The target is a Tox-REase-5 domain-containing protein from Sphingomonas, possibly just one domain of the full protein. The site combines strand residues, several of them hydrophobic, with neighbouring loops that present both acidic and basic side chains. The binder is a 66-residue helical minibinder. Every structure and binding outcome here is a computational prediction, with nothing measured.

Target sequence: MPPWKQYNDTAPGAQPGYALALTLTLPDGSQQEVRFDGIEGDYVIDRKWSIVDSACGREQAFRQSAVLEQQRLFATWEVPSQQQKTRAVHFLKKLGIRNIKVRMVAP

Starting binder: MSSRLPPEGLTEESLTARFEQLTGDPERARQRARIFLAIVTGPGESFDEDSANDTLRSMARALLRQ

This is the structural model for those sequences.
Amino acid sequence: MPPWKQYNDTAPGAQPGYALALTLTLPDGSQQEVRFDGIEGDYVIDRKWSIVDSACGREQAFRQSAVLEQQRLFATWEVPSQQQKTRAVHFLKKLGIRNIKVRMVAP
Amino acid sequence: MSSRLPPEGLTEESLTARFEQLTGDPERARQRARIFLAIVTGPGESFDEDSANDTLRSMARALLRQ
């Protein structure tokens, strides 16, 4: 099993065989599924083995932020190291995302 | 990709009251209720029906963490 998958599958509240997801409703009324790894307390959890500033990563972050805003929820990104936490905080700040916080959780 | 209707009688208000009762934490109870309701009505899927009930119980326990 890849280490990133093991890290993600052990997120708080993760359930084998269940795809945790929230519904994002677009302006045209269509719906998208936005996936997260888990939940803990009053936060939705997503695990990020590494942070890369890429088009895919930005699109995912924007969709997550949009669904959180729509549902009036907040998320925590859990990352495996201080280096990745620093990258994640910078990445989210650059994108103007305010409803996702970052926390380091070692593998 | 479709949302589900919530079970009868399950509202943000009733869940907030229940989470406050179970945790003693009124400040976070609404957020816990919102998460639970968003997941229950969301597009997530279980492999089978028995697993679905176990998943809901496990999610409720995760939301009760202080």
């Amino acid at each position: 099993m890849p280490p990133w998958k093991q890290y993600n599958d052990t997120a708080p509240g993760a359930q084998p065989g269940y795809a945790l997801a929230l519904t994002l409703t677009l302006p045209d009324g269509s719906q998208q599924e936005v996936r997260f790894d888990g939940i803990e307390g009053d936060y939705v959890i997503d695990r990020k083995w590494s942070i890369v500033d890429s088009a895919c990563g930005r699109e995912q972050a924007f969709r997550q932020s949009a669904v959180l805003e729509q549902q009036r929820l907040f998320a925590t990104w859990e990352v495996p190291s201080q280096q990745q936490k620093t990258r994640a905080v910078h990445f989210l700040k650059k994108l103007g995302i305010r409803n996702i916080k970052v926390r380091m959780v070692a593998p | 990709m479709s949302s589900r209707l919530p079970p009868e009688g399950l509202t943000e208000e009733s869940l907030t009251a229940r989470f406050e009762q179970l945790t003693g934490d009124p400040e976070r109870a609404r957020q816990r209720a919102r998460i639970f309701l968003a997941i229950v009505t969301g597009p997530g899927e279980s492999f089978d029906e028995d697993s679905a009930n176990d998943t809901l119980r496990s999610m409720a326990r995760a939301l009760l963490r202080q």

Each trial modifies the template, meaning the best design so far. Both chains have an I39, so I specify which is meant.

## Trial 1: S3P+M59R

Binder S3 hydrogen-bonds to target T23, while M59, in helix 3, rests against target Y18 and I39. With S3P+M59R, predicted binding weakens sharply, and the binder cannot be placed reliably. Proline removes a hydroxyl and arginine brings charge to a hydrophobic contact; either could be responsible.

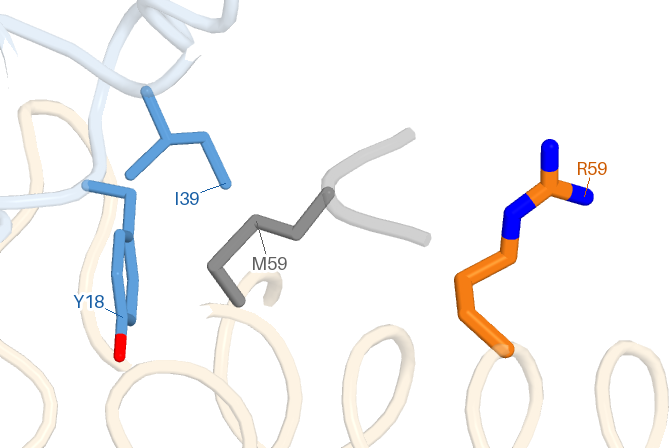
M59R overlaid on the template's pose near target Y18 and I39, with the old side chain gray, the new one orange and target residues blue. Here and below, any dashes link polar atoms that lie close in one sampled model; the text counts only contacts that most of the models share.

## Trial 2: R28M+E45Q

Binder R28, in helix 2, forms a salt bridge with target D42, and loop residue E45 makes a backbone hydrogen bond to target A19. The variant's modelled interaction loses much of the template's strength, leaving no dependable pose. Methionine offers D42 no polar partner, which may matter, though E45Q could contribute too.

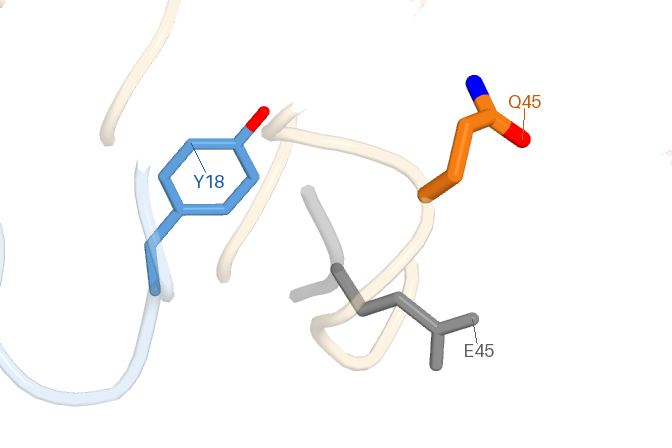
E45Q overlaid on the template's pose beside target Y18.

## Trial 3: R32K+F47W

Binder R32, in helix 2, lies against target D42, and loop residue F47 grazes target G17. Carrying R32K+F47W, the binder is improved in predicted binding and becomes the template.

K32 forms a salt bridge with D42 and a hydrogen bond to the target G41 backbone, while W47 only brushes target Y18. Binder I39 also gains a backbone hydrogen bond to Y18, and binder M59 now meets target Q15. Lysine's compact charged tip plausibly suits this acidic loop, but the two substitutions are not tested separately.

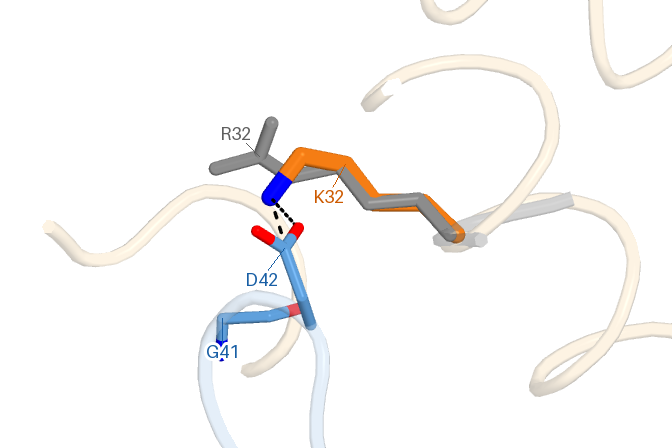
R32K with target G41 and D42.

## Trial 4: S58Q+L63Y

In binder helix 3, S58 hydrogen-bonds to target Q15 and L63 contacts target I39. Computed affinity following S58Q+L63Y decreases steeply, with no trustworthy placement. Both side chains grow and may crowd a closely fitted helix face.

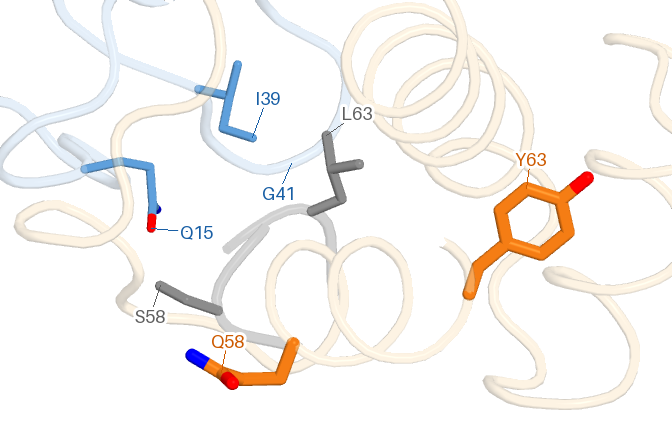
S58Q and L63Y overlaid on the template's pose near target Q15, I39 and G41.

## Trial 5: P43F+S46E

Binder loop residue P43 nestles against target A21, L22, T23 and E33, while S46 skims target G17 and Y18. Given P43F+S46E, predicted binding drops.

F43 lies against Y18 instead of the strands, and E46 finds no consistent partner. Binder I39 loses both its packing and its backbone hydrogen bond with Y18. The loop seems to rearrange, perhaps because it needs proline's compact, rigid ring.

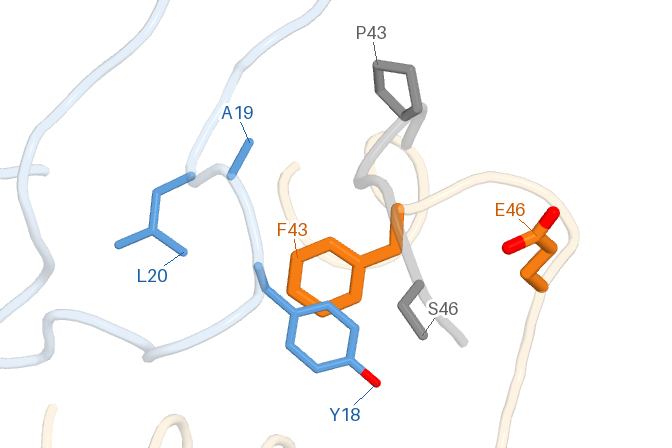
P43F and S46E near target Y18, A19 and L20, with the old binder overlaid on the new pose.

## Trial 6: M1Q+R28Y

Binder M1 touches target E33, and R28 pairs with target D42. M1Q+R28Y is predicted to make the binder far less potent at binding, and its position becomes uncertain. Tyrosine gives up the charge and its ring may fit poorly beside D42, although M1Q cannot be excluded.

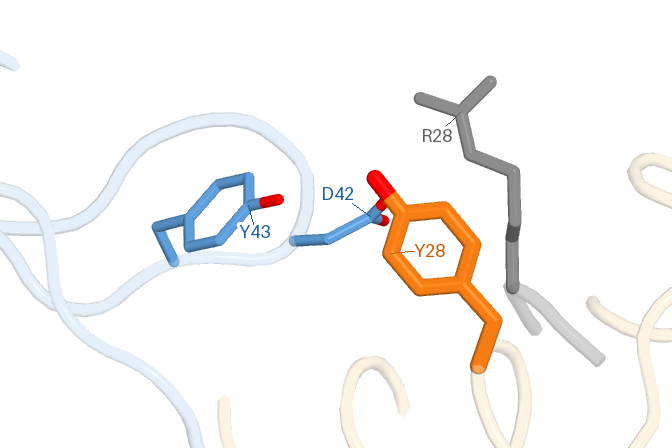
R28Y overlaid on the template's pose near target D42 and Y43.

## Trial 7: R28S+E45A

In the current template, binder R28 forms a salt bridge with target D42, and E45 forms one with target R35. With R28S+E45A, predicted binding improves, and this variant takes over as the template.

S28 hydrogen-bonds to D42, and A45 lightly touches target Y18. Neither salt bridge is therefore essential. With K32 already supplying charge to D42, a small hydroxyl may fit better at 28 than methionine or tyrosine. The contacts alone do not explain the gain, however, or say which substitution provides it.

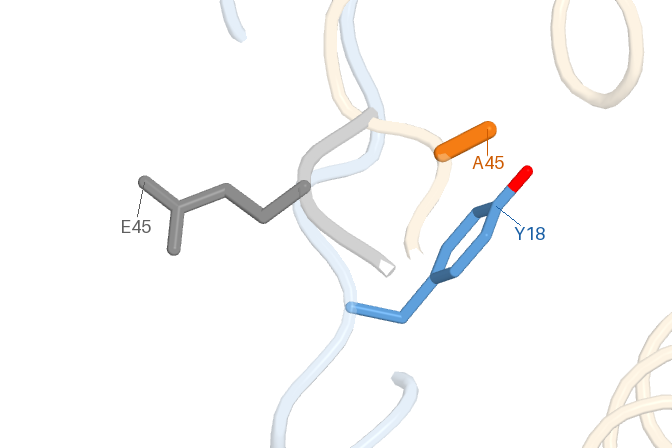
E45A beside target Y18, with the old binder overlaid on the new pose.

## Trial 8: K32Y+W47V

Binder K32 engages target D42 and the G41 backbone, while W47 has only glancing contact with target Y18. The variant's predicted interaction is far weaker than the template's, with no settled pose. Losing lysine's charge is an obvious suspect, but shrinking W47 might also unsettle the binder.

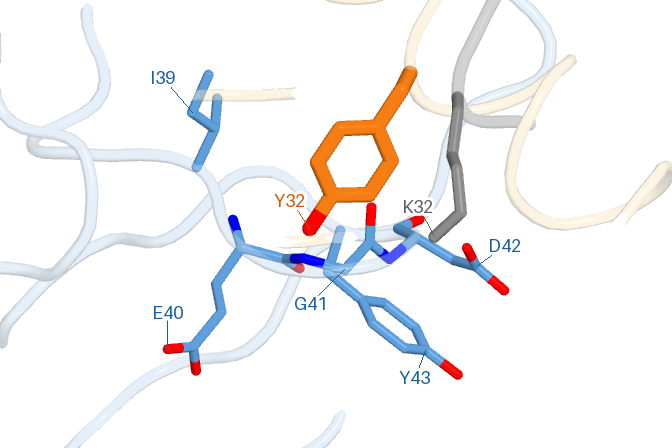
K32Y overlaid on the template's pose near target I39 through Y43.

## Trial 9: A38L+I39V

In binder helix 2, A38 sits just within reach of target A21, L22, Q71 and L73, and binder I39 leans on target Y18 and L20. Carrying A38L+I39V, the binder is severely impaired in modelled binding and lacks a reliable placement. Leucine may overfill the space at 38, while valine may fall short at 39.

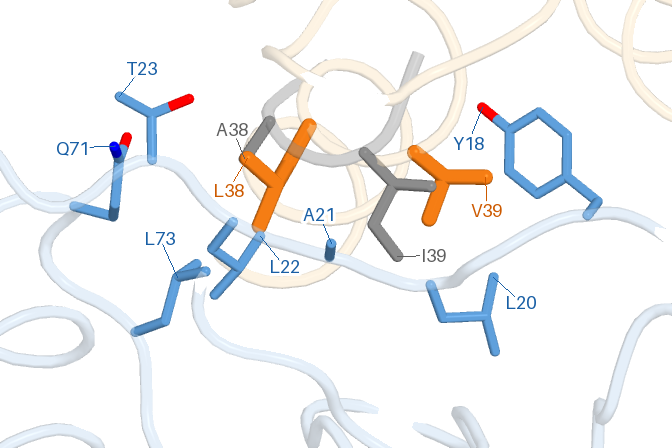
A38L and I39V overlaid on the template's pose near target Y18, L20, L22 and L73.

## Trial 10: I39V+L63G

Binder I39 contacts target Y18 and L20, and binder L63 covers target I39. Predicted affinity following I39V+L63G decreases greatly, and no clear pose emerges. Both substitutions trim hydrophobic surface, and glycine can destabilize a helix. I39V now features in two large losses, though never alone.

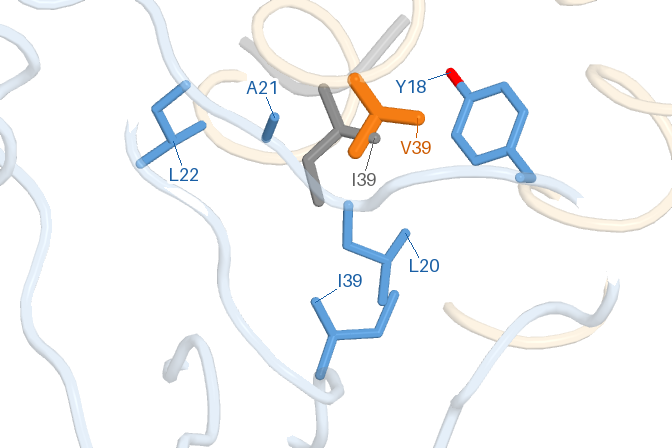
I39V overlaid on the template's pose near target Y18, L20 and I39.

## Trial 11: A62K+L63F

Binder A62 and L63 both touch target I39, and A62 makes a backbone hydrogen bond with target G41. Given A62K+L63F, computed binding drops heavily, leaving the arrangement unresolved. Where the backbones approach this closely, larger side chains are probably hard to accommodate.

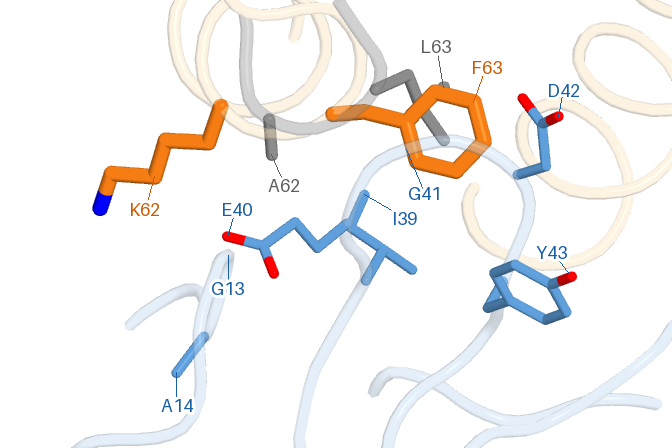
A62K and L63F overlaid on the template's pose near target G13, I39, E40 and G41.

## Trial 12: P43K+A62E

Binder P43 sits on target A21, L22, T23 and E33, while A62 meets target I39 and G41. P43K+A62E is expected to leave the binder much less potent, and the model cannot position it with confidence. Each substitution puts a long, charged side chain at a compact contact, which may disrupt the fit.

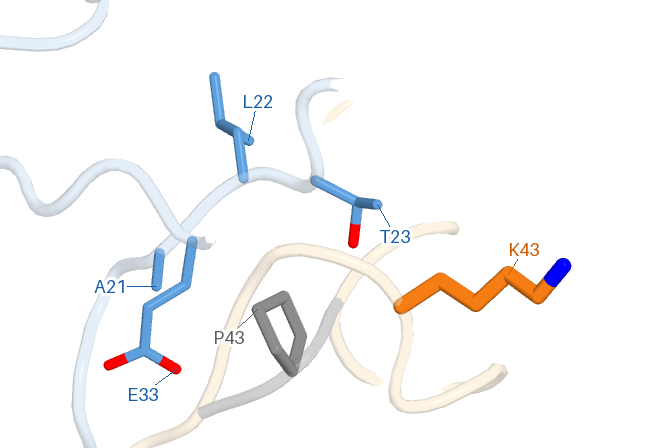
P43K overlaid on the template's pose near target A21, L22, T23 and E33.

## Trial 13: R34W+L63I

Binder R34, in helix 2, lies against target R72 despite their like charges, and L63 touches target I39. With R34W+L63I, predicted binding weakens greatly, without a credible pose. Removing the apparent repulsion does not suffice here. Tryptophan may fit poorly, or isoleucine's branching may disturb the contact at 63.

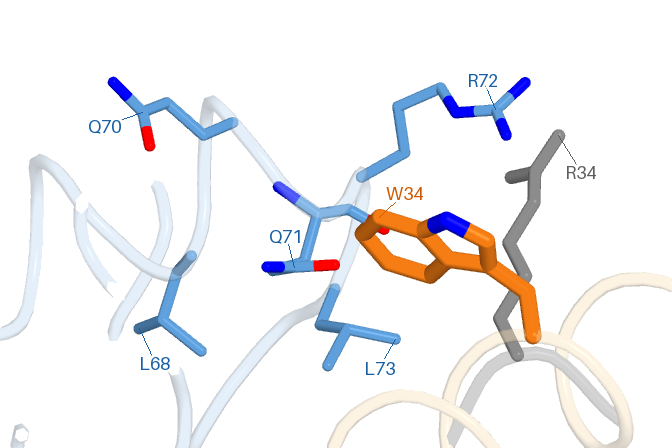
R34W overlaid on the template's pose near target Q71, R72 and L73.

## Trial 14: I35E+L63E

Binder I35, in helix 2, is seated against target D42, Y43 and L73, and L63 against target I39. The variant's computed interaction loses a great deal of strength, and its placement is unreliable. Burying carboxylates at hydrophobic contacts is likely costly, particularly beside the acidic D42.

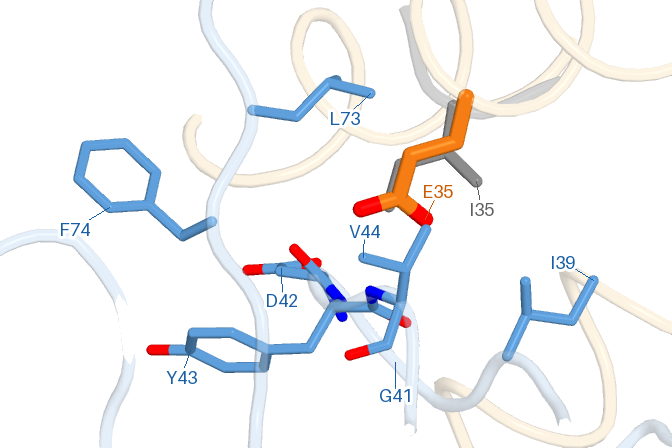
I35E overlaid on the template's pose near target D42, Y43, V44 and L73.

## Trial 15: V40T+A62E

Binder V40, in helix 2, just reaches target Y18, while A62 touches target I39 and hydrogen-bonds to G41 through its backbone. Carrying V40T+A62E, the binder is strongly impaired in predicted binding.

T40 still grazes Y18, and E62 keeps alanine's contacts while adding target G13. Binder M59 picks up Y18, but binder R65 trades its salt bridge with target E40 for simple contact. Glutamate may compete for R65, or simply be too long, as lysine may be. A cost from V40T remains possible.

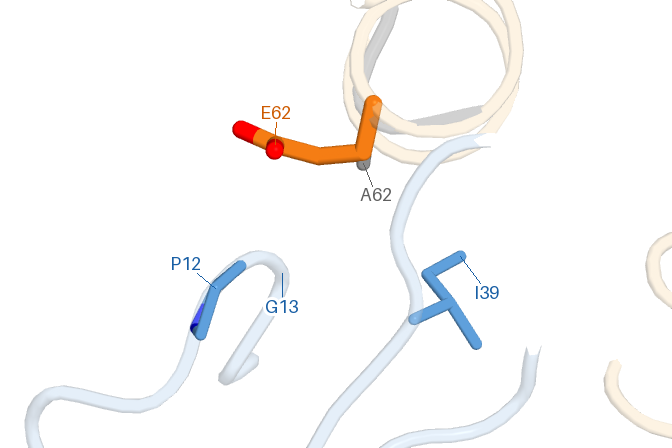
A62E with target P12, G13 and I39.

## Trial 16: Q31I+L63G

Binder Q31, in helix 2, touches target D42 and hydrogen-bonds to the target R72 backbone, while L63 contacts target I39. Modelled affinity following Q31I+L63G decreases sharply, with no well-defined pose. Isoleucine cannot make that hydrogen bond and glycine removes the side chain at 63, so either could account for the loss.

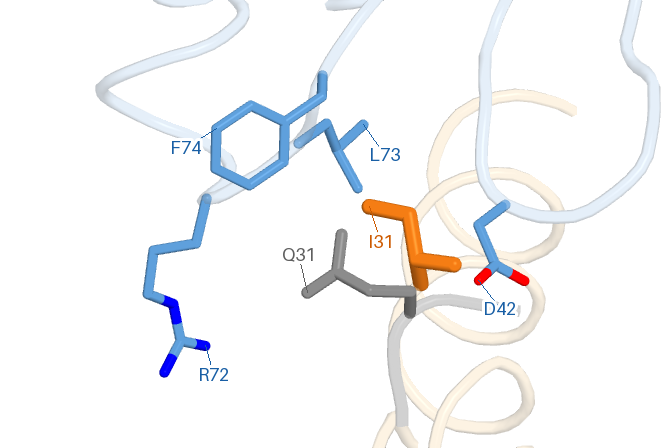
Q31I overlaid on the template's pose near target D42, R72, L73 and F74.

## Trial 17: R34M+S58T

Binder R34 rests alongside target R72, and S58 hydrogen-bonds to target Q15. Given R34M+S58T, predicted binding drops a long way, and the pose becomes uncertain. The contacts do not readily explain this, since methionine removes a like charge and threonine keeps a hydroxyl. Perhaps arginine helps in another way, or position 58 has no room for an extra methyl.

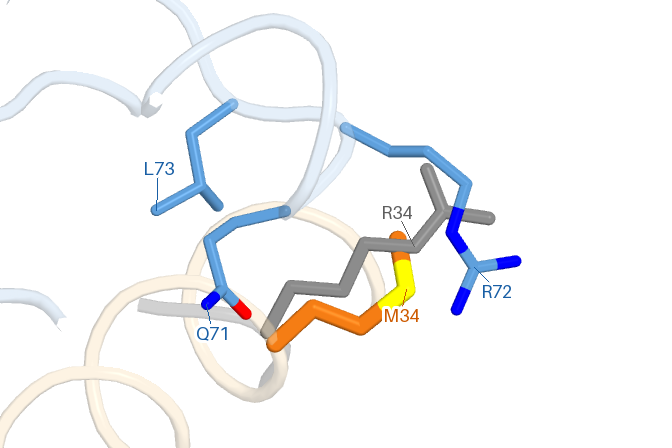
R34M overlaid on the template's pose near target Q71, R72 and L73.

## Trial 18: Q31D+R65K

Binder Q31 meets target D42 and the R72 backbone, and R65, in helix 3, forms a salt bridge with target E40. Q31D+R65K is predicted to render the binder far less potent, with no secure placement. Aspartate loses the amide donor and brings negative charge near D42. Lysine keeps the charge at 65 but may not reproduce arginine's geometry.

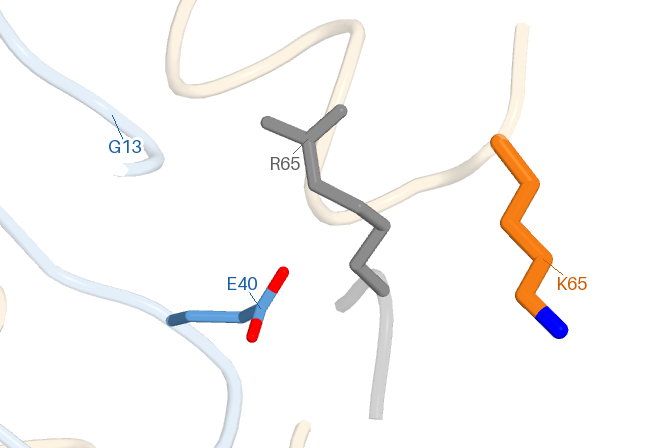
R65K overlaid on the template's pose near target G13 and E40.

## Trial 19: K32E+P43D

Binder K32 binds to target G41 and D42, and P43 lies over target A21, L22, T23 and E33. With K32E+P43D, predicted binding weakens drastically, and the model finds no convincing pose. Both substitutions put an acid near a target acid, D42 or E33, so repulsion is plausible, as is a cost from losing proline's shape.

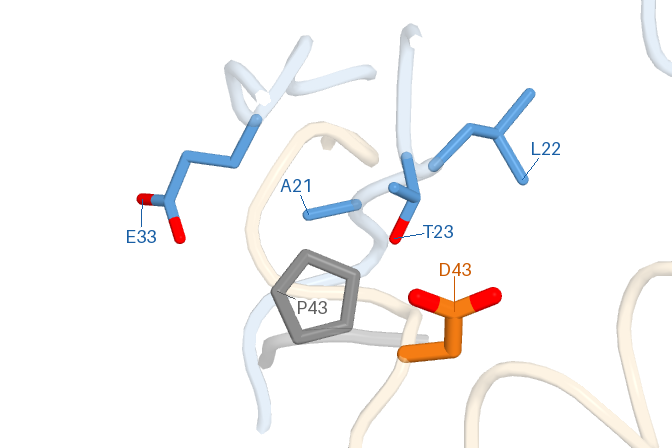
P43D overlaid on the template's pose near target A21, L22, T23 and E33.

## What the target wants

The best design is the trial 7 variant, carrying R28S+R32K+E45A+F47W. It is predicted to bind better than the starting design, and its interface is modelled with confidence.

Final binder: MSSRLPPEGLTEESLTARFEQLTGDPESARQKARIFLAIVTGPGASWDEDSANDTLRSMARALLRQ

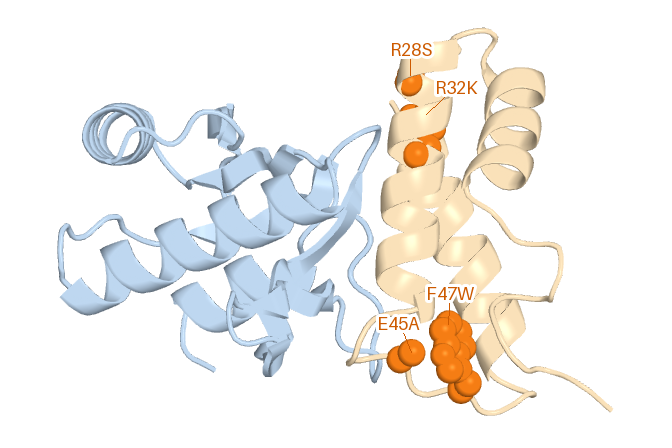
The final complex, with the target pale blue, the binder pale orange and side chains that differ from the start as orange spheres.

Because every trial changes two residues, preferences at single positions remain inferences. The predictions favor aliphatic side chains at the hydrophobic contacts: binder I35 against target Y43 and L73, binder I39 against target Y18 and L20, and binder M59 and L63 against target I39. Every variant that replaces L63 fares much worse. Compact residues are favored at binder A38, S58 and A62, with proline at 43 against the target strands.

Around these contacts, the predictions favor complementary polar groups. Target D42 takes a positive charge from binder K32 and a hydrogen bond from S28, target E40 pairs with binder R65, and target Q15 meets the hydroxyl of S58, with T55 alongside. Target R72 pairs with binder E12 and accepts a backbone hydrogen bond from Q31. Binder R34 is worth keeping despite its charge, while A45 and W47 accompany gains with little direct contact.

The changes to avoid, on these predictions, are acids facing target D42, E40 or E33, charges at the hydrophobic contacts, extra bulk at the compact positions, and any trimming of binder I39 or L63.